The surface that the nanobody covered on the target, a DUF3263 domain-containing protein from Rhodococcus sp. 4CII, was largely helical and mixed nonpolar side chains with charged ones. All structures and outcomes described here were computed, and none was measured.

Target sequence: MDMSRVDGFDSSMLEFARRWLPFGGPRAGDILVEFGMTVTQYELRLLALIDSTDSRTMPEADRAKLRAQLVERDSNRRPHLAQP

Starting nanobody sequence: QVQLVESGGGLVQPGGRLRLSCAASGFTSRPILMQWYRQSPGTERELVAAILTRSGLTDYGDSVKGRFTISRDNAKTTVYLEMNSLKPEDTATYYCSARHSYQRYWGRGTQVTVSS

Structure prediction before any mutation:
Amino acid sequence: MDMSRVDGFDSSMLEFARRWLPFGGPRAGDILVEFGMTVTQYELRLLALIDSTDSRTMPEADRAKLRAQLVERDSNRRPHLAQP
Amino acid sequence: QVQLVESGGGLVQPGGRLRLSCAASGFTSRPILMQWYRQSPGTERELVAAILTRSGLTDYGDSVKGRFTISRDNAKTTVYLEMNSLKPEDTATYYCSARHSYQRYWGRGTQVTVSS
């Protein structure tokens, strides 16, 4: 099992994301203060963490809700500006 | 080098089925997310389906849930969109998209027309 993919920093990000889940996610200012990241950096790193196979880091229902939220937010950010 | 190539579009009757394919090549590492979007003239591009490339977990837009299925092959080089119970409202250009290293990549699209 690759437990190194979910270290203390990654666990902090997941816990933070879970806390904000009922509220539609954290604001950009909260992300910057807590992690020094832009919203895009934070959300894409979270998607990568969710894609990892460590079921002990978050209940499946919360993980599914967070995934759907992150995918939706990513799709709204750039879909009509990235024309082929 | 990066290339996304869609195929499988066409004309189909309402209630019909189609299967779209997206062949991805040229990525130096696995994209974190692959997606299908669609766009009709005069509308904004909308997300249809998404798949996380490592786990295979999926999400769908509300308008296609239960009718469309996104999947990938075992080699993770091709992503599919299986479209069932097609409606005239599904008529659009369908685009494959990949999210890699904070960049979004697009295919050129394939046309789906649902008409009697």

Residues are numbered sequentially along each chain, without an antibody numbering scheme. At the start, the binder's CDR2 lay against target D51, S52, R67 and A68, its CDR3 reached L44 and D74, and its framework touched S75 and P79. Each trial edited the current lead, the best design so far, and was compared with it.

## Trial 1: L57->D

L57->D, in CDR2, was predicted to be severely damaging. The leucine had rested against target R67. An aspartate might have paired with that arginine, but no reliable complex emerged, so its contacts could not be assessed. The starting design remained the current lead.

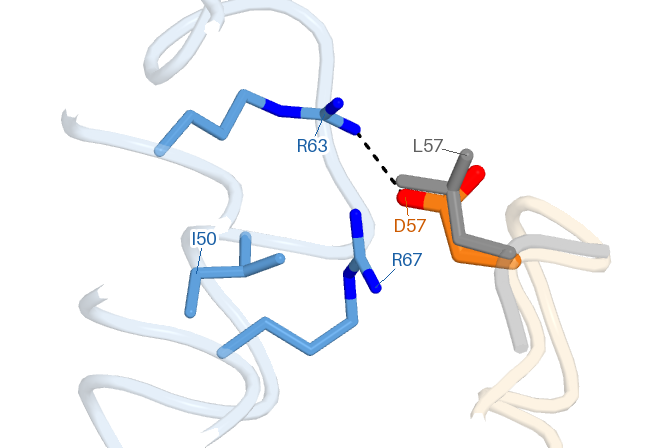
L57->D near target I50, R63 and R67, with the old side chain in gray, the new one in orange and target residues in blue. These views use one predicted model apiece and draw its polar contacts as dashes; the text goes by what most predictions agree on, which may be fewer bonds.

## Trial 2: R54->S

R54->S, also in CDR2, came out far behind in the prediction. Binder R54 had touched target S52 and hydrogen-bonded to D51 through its backbone. Serine has the same backbone groups, yet the variant could not be placed with confidence, and the old contacts offered no clear explanation.

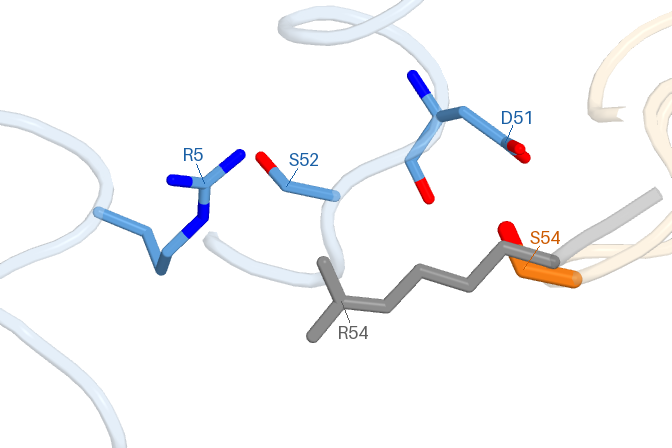
R54->S near target D51 and S52, with the variant laid onto the earlier pose.

## Trial 3: D59->W

With D59->W, predicted affinity was higher. This CDR2 aspartate had formed a salt bridge with target R67 and touched A68. Tryptophan gave up the salt bridge, but spread across A68, V71 and E72 and hydrogen-bonded to E72. A broad ring carrying an NH donor plausibly suited this helical patch, where nonpolar residues adjoin an acid. The variant became the current lead.

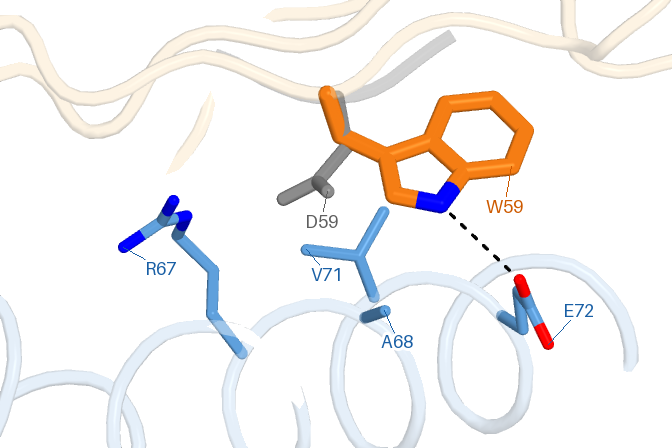
D59->W beside target R67, A68, V71 and E72.

## Trial 4: T53->L + R54->S + W59->D

The CDR2 combination T53->L + R54->S + W59->D was predicted to be very harmful and gave no dependable model of the complex. Binder T53 had only grazed target D51, whereas R54 had contacted D51 and S52, and W59 had covered A68, V71 and E72. The set repeated one unfavorable edit and undid a favorable one, so the effect of L53 remained unknown.

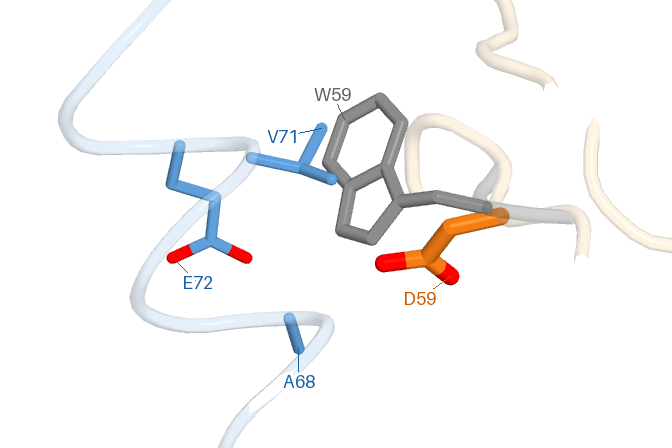
W59->D near target A68, V71 and E72, with the variant laid onto the earlier pose.

## Trial 5: Y102->N

Predicted affinity was much lower after Y102->N in CDR3. In the current lead, the tyrosine lay across target T40, Q41 and L44. With asparagine, the binder's position became uncertain. A small polar amide probably could not replace the flat surface that the ring presented to this helix.

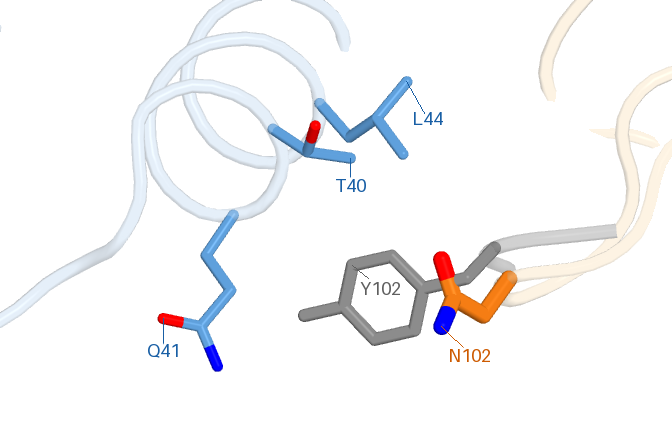
Y102->N near target T40, Q41 and L44, with the variant laid onto the earlier pose.

## Trial 6: L52->I + Y102->G + R104->Q

L52->I + Y102->G + R104->Q fell far behind in the prediction. In CDR2, L52 had packed against target I50, D51 and R67. In CDR3, glycine removed the ring from T40, Q41 and L44, while glutamine removed the charge of R104, which had engaged D74 through a salt bridge and a hydrogen bond to its backbone. No trustworthy pose resulted, and the edits' effects could not be separated.

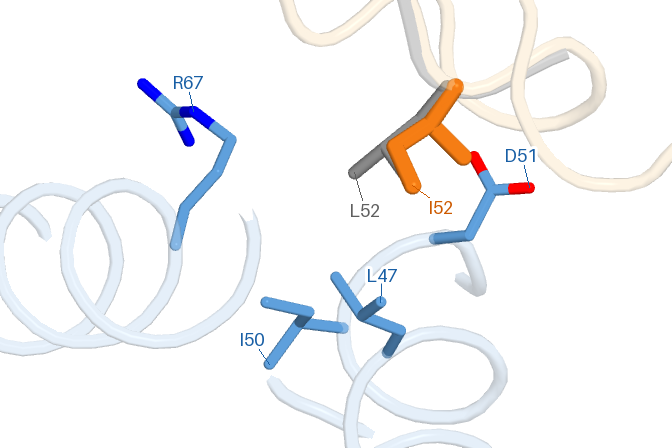
L52->I near target L47, I50, D51 and R67, with the variant laid onto the earlier pose.

## Trial 7: W59->D + Y102->G + R104->Q

W59->D + Y102->G + R104->Q was predicted to be strongly damaging. Binder position 52 was untouched this time, but the variant lacked the rings that had covered target V71 and L44, as well as the charge that had paired with D74. Weakening both loops together may explain why it found no convincing placement.

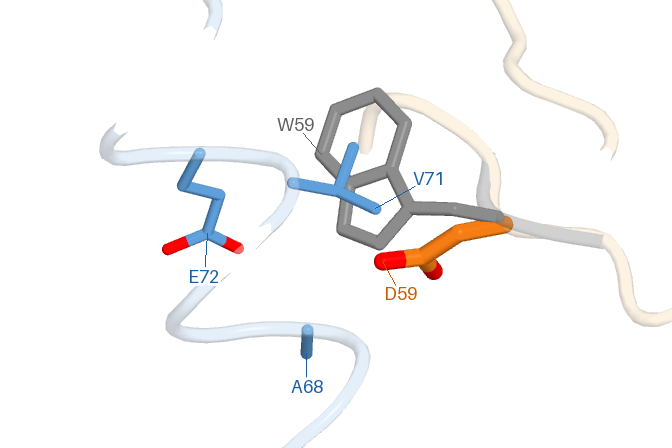
W59->D near target A68, V71 and E72, with the variant laid onto the earlier pose.

## Trial 8: T58->Q + W59->Y + R104->H

For T58->Q + W59->Y + R104->H, predicted affinity was far lower. The backbone of T58, in CDR2, had hydrogen-bonded to target R67. Tyrosine offered a smaller ring to A68, V71 and E72, and histidine, usually neutral, was a doubtful partner for D74. The complex was too uncertain to interpret, and no single edit could be blamed.

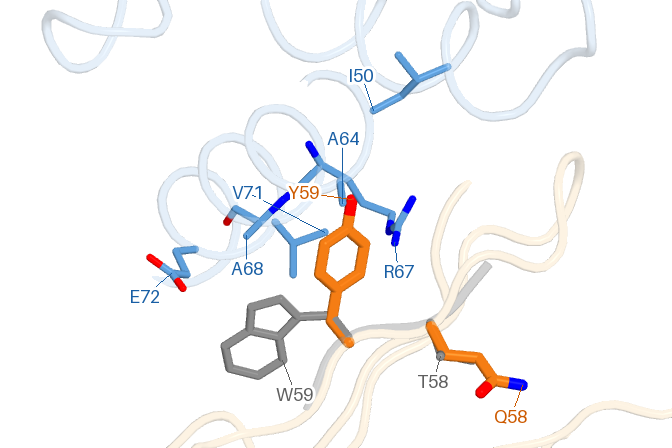
T58->Q + W59->Y near target R67, A68, V71 and E72, with the variant laid onto the earlier pose.

## Trial 9: L57->D

L57->D, now made in the design carrying W59, was predicted to be advantageous. Aspartate kept the leucine's packing against target R67 and added salt bridges to R63 and R67. Only binder position 59 distinguished this variant from that of trial 1. Perhaps W59 steadied the pose enough for the ion pairs to form, or perhaps D57 and D59 had repelled each other. The current lead now carried D57 and W59.

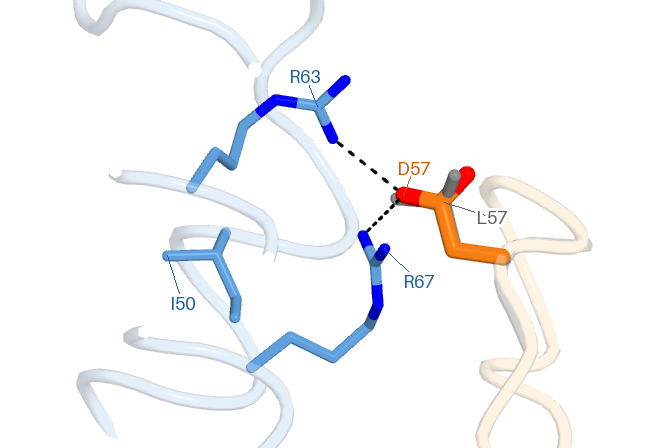
L57->D beside target I50, R63 and R67.

## Trial 10: R99->Y + H100->A + R104->Q

The CDR3 edits R99->Y + H100->A + R104->Q were predicted to be highly harmful. Binder R99 had packed against target L44 and, like R104, formed a salt bridge with D74. The variant adopted a different pose, in which Y99 touched target R45 and Q104 had no lasting contact. Binder position 100 had none before or after. Losing both charged partners of D74 may have released the loop.

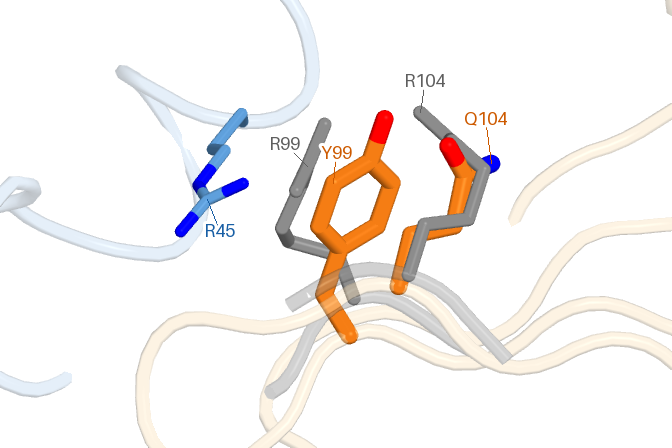
R99->Y + R104->Q with target R45, the old binder laid onto the new pose.

## Trial 11: R99->L

R99->L alone came out far behind in the prediction. Leucine still touched target L44 and removed a like charge from near R77, but it could not pair with D74. Binder Y102 also lost contact with target T40, and R104 lost its hydrogen bond to the D74 backbone. The R99 salt bridge therefore seemed to help position the rest of CDR3.

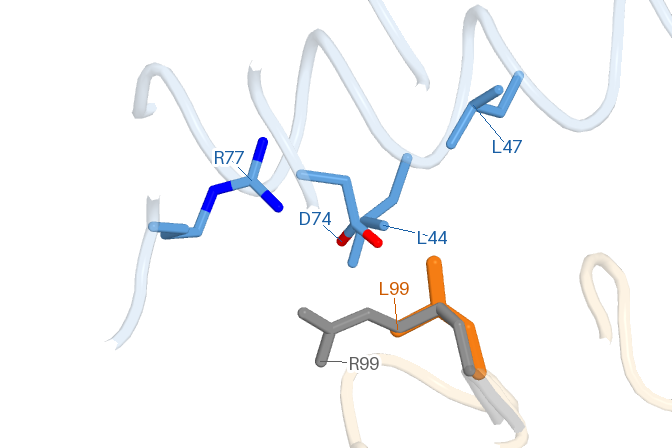
R99->L beside target L44, L47, D74 and R77.

## Trial 12: Y102->F

Y102->F was predicted to be tolerated, with essentially no change. Phenylalanine covered target T40, Q41 and L44 as tyrosine had. Set against the asparagine result, this suggested that the ring mattered and the hydroxyl was dispensable. The current lead kept Y102.

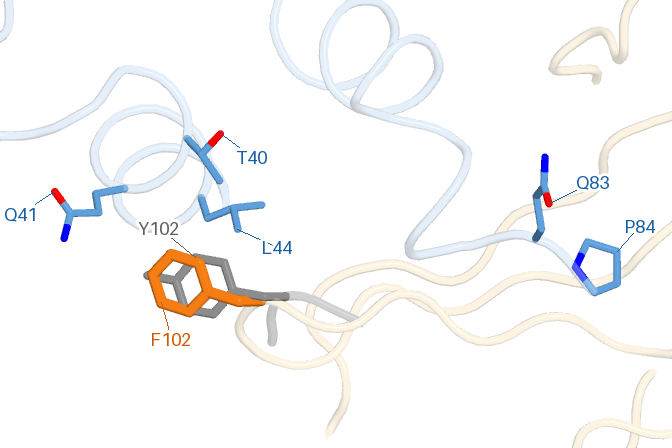
Y102->F beside target T40, Q41, L44, Q83 and P84.

## Trial 13: L52->F + S55->M + R104->K

L52->F + S55->M + R104->K came out ahead in the prediction. Binder F52 kept the leucine's contacts with target D51 and R67 and also packed against L47, I50 and V71. In the same loop, M55 lost serine's side-chain hydrogen bond to D51 but kept the backbone one, and extended over target S52, T53 and R56. Binder K104 preserved the arginine's interactions with D74. Broader CDR2 packing was a plausible cause, although no edit was isolated. All three entered the current lead.

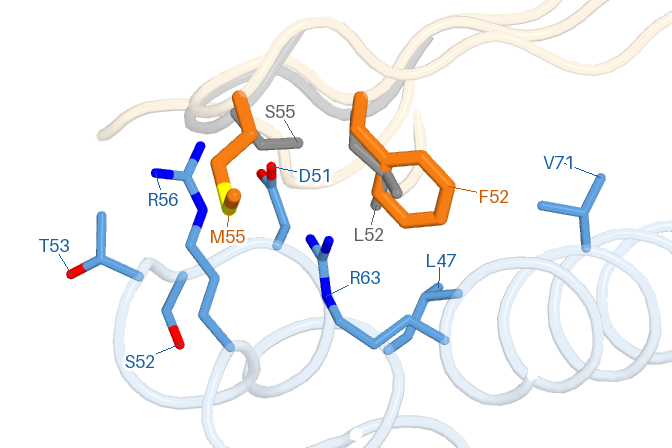
L52->F + S55->M among target L47, D51, S52, T53, R56, R63 and V71.

## Trial 14: I32->Y

I32->Y, in CDR1, was predicted to be very damaging. Tyrosine touched target L47 and A48, as isoleucine had, but neighboring binder L33 exchanged its contact with target V71 for one with L47, and binder Y102 lost Q41. The larger side chain appeared to disturb the surrounding fit without reaching anything new.

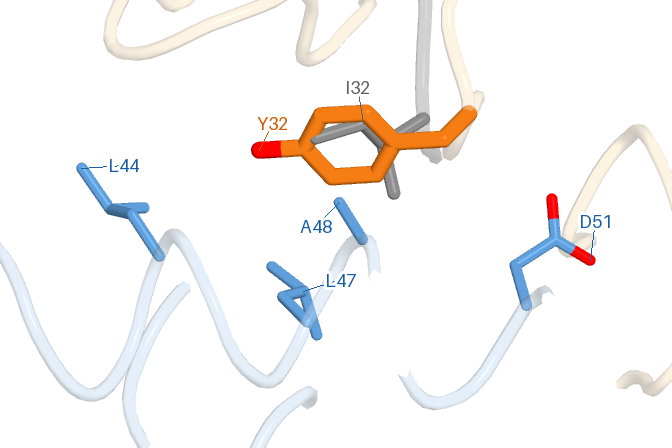
I32->Y beside target L44, L47, A48 and D51.

## Trial 15: R54->E

R54->E was predicted to be harmless, leaving the design about level with the current lead. Glutamate kept the backbone hydrogen bond to target D51, though it lost the packing against that residue. A positive charge thus seemed unnecessary here. Why serine had fared so poorly remained unclear, since both side-chain length and the surrounding design differed. R54 was retained.

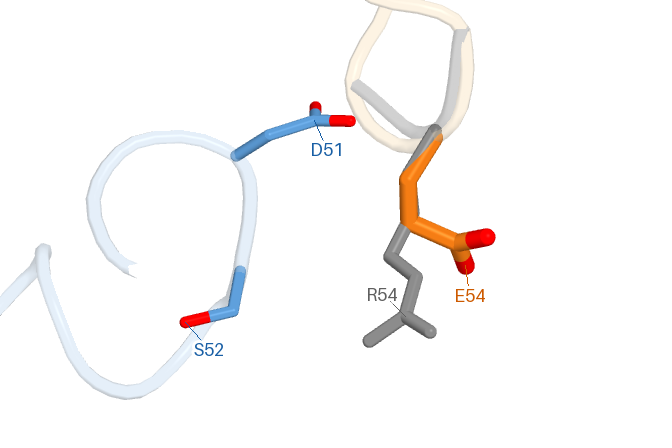
R54->E beside target D51 and S52.

## Trial 16: F52->I

F52->I made predicted affinity much lower and left the pose unresolved. Phenylalanine had lain among target L47, I50, D51, R67 and V71. Because leucine had supported a pose in earlier designs, smaller size alone seemed an incomplete explanation; isoleucine's branch next to the backbone may also have fitted poorly.

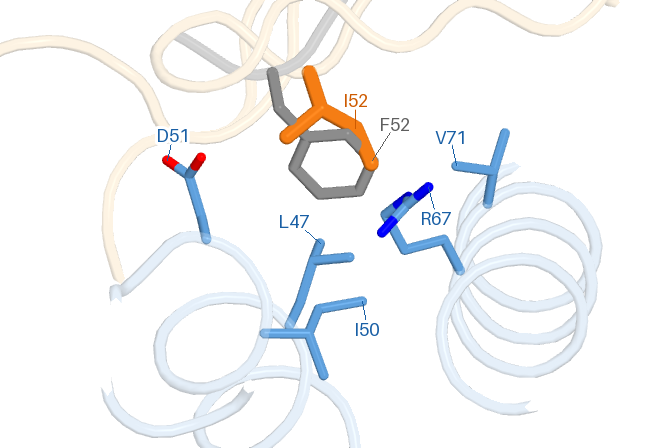
F52->I near target L47, I50, D51, R67 and V71, with the variant laid onto the earlier pose.

## Trial 17: F52->Y

F52->Y was predicted to be severely harmful. Adding just a hydroxyl left no credible model of the complex. The ring had sat against nonpolar target L47, I50 and V71, where a polar tip may have lacked either room or a hydrogen-bond partner.

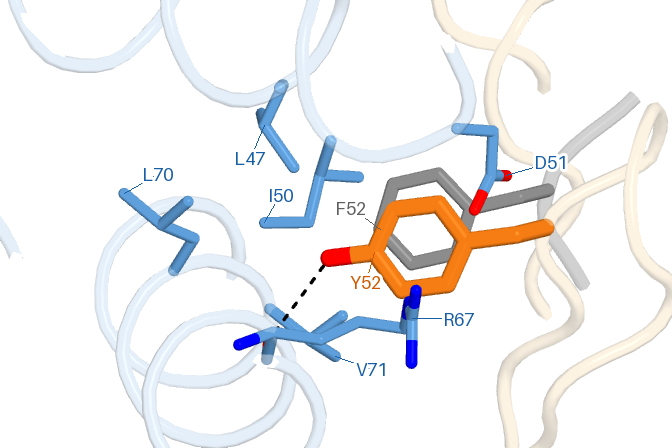
F52->Y near target L47, I50, D51, R67, L70 and V71, with the variant laid onto the earlier pose.

## Trial 18: I32->F

I32->F came out a long way behind in the prediction. Contacts with target L47 and A48 persisted, but binder L33 again lost V71. Since tyrosine and phenylalanine shared this effect, the bulk of the ring was a likelier cause than the hydroxyl. I32 was retained.

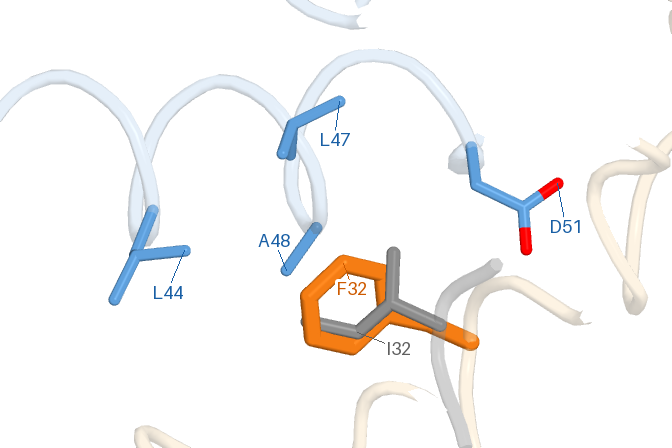
I32->F beside target L44, L47, A48 and D51.

## The resulting design and the target's preferences

The best design was that of trial 13, carrying L52->F + S55->M + L57->D + D59->W + R104->K. It came out far ahead of the start in the prediction, and its interface was modelled with confidence.

Final nanobody sequence: QVQLVESGGGLVQPGGRLRLSCAASGFTSRPILMQWYRQSPGTERELVAAIFTRMGDTWYGDSVKGRFTISRDNAKTTVYLEMNSLKPEDTATYYCSARHSYQKYWGRGTQVTVSS

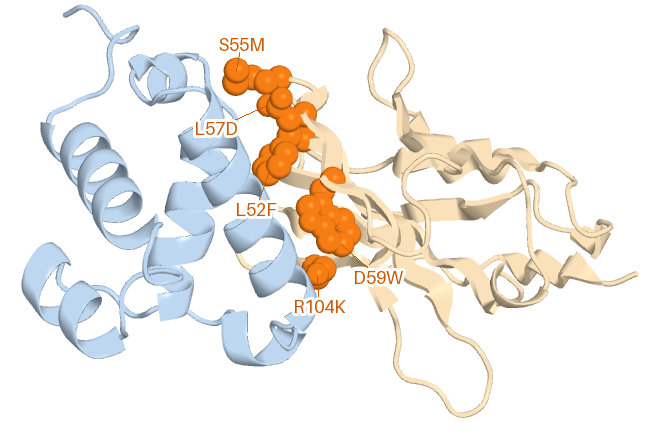
The final complex, with the target in pale blue, the binder in pale orange and side chains that differ from the start as orange spheres.

The predictions favored closely fitted nonpolar side chains at the center of the site. These were phenylalanine at binder position 52 against target L47, I50 and V71, isoleucine at 32 against L47 and A48, and tryptophan at 59 across A68, V71 and E72. Either tyrosine or phenylalanine served at binder position 102, over target T40, Q41 and L44.

Around this packing, they favored complementary charges: aspartate at binder position 57 for target R63 and R67, provided W59 was present, and arginine at 99 with lysine or arginine at 104 for D74. Target D51 was held by the backbone of binder residues 54 and 55 and by a salt bridge from R30, which was never varied. Position 54 accepted arginine or glutamate, while M55 was supported only as part of a combination.

The predictions argued against rings at binder position 32, isoleucine or tyrosine at 52, asparagine at 102, and removal of the charge at 99. Serine at 54 and aspartates at both 57 and 59 were also disfavored, although each was tested without other edits only in the starting design.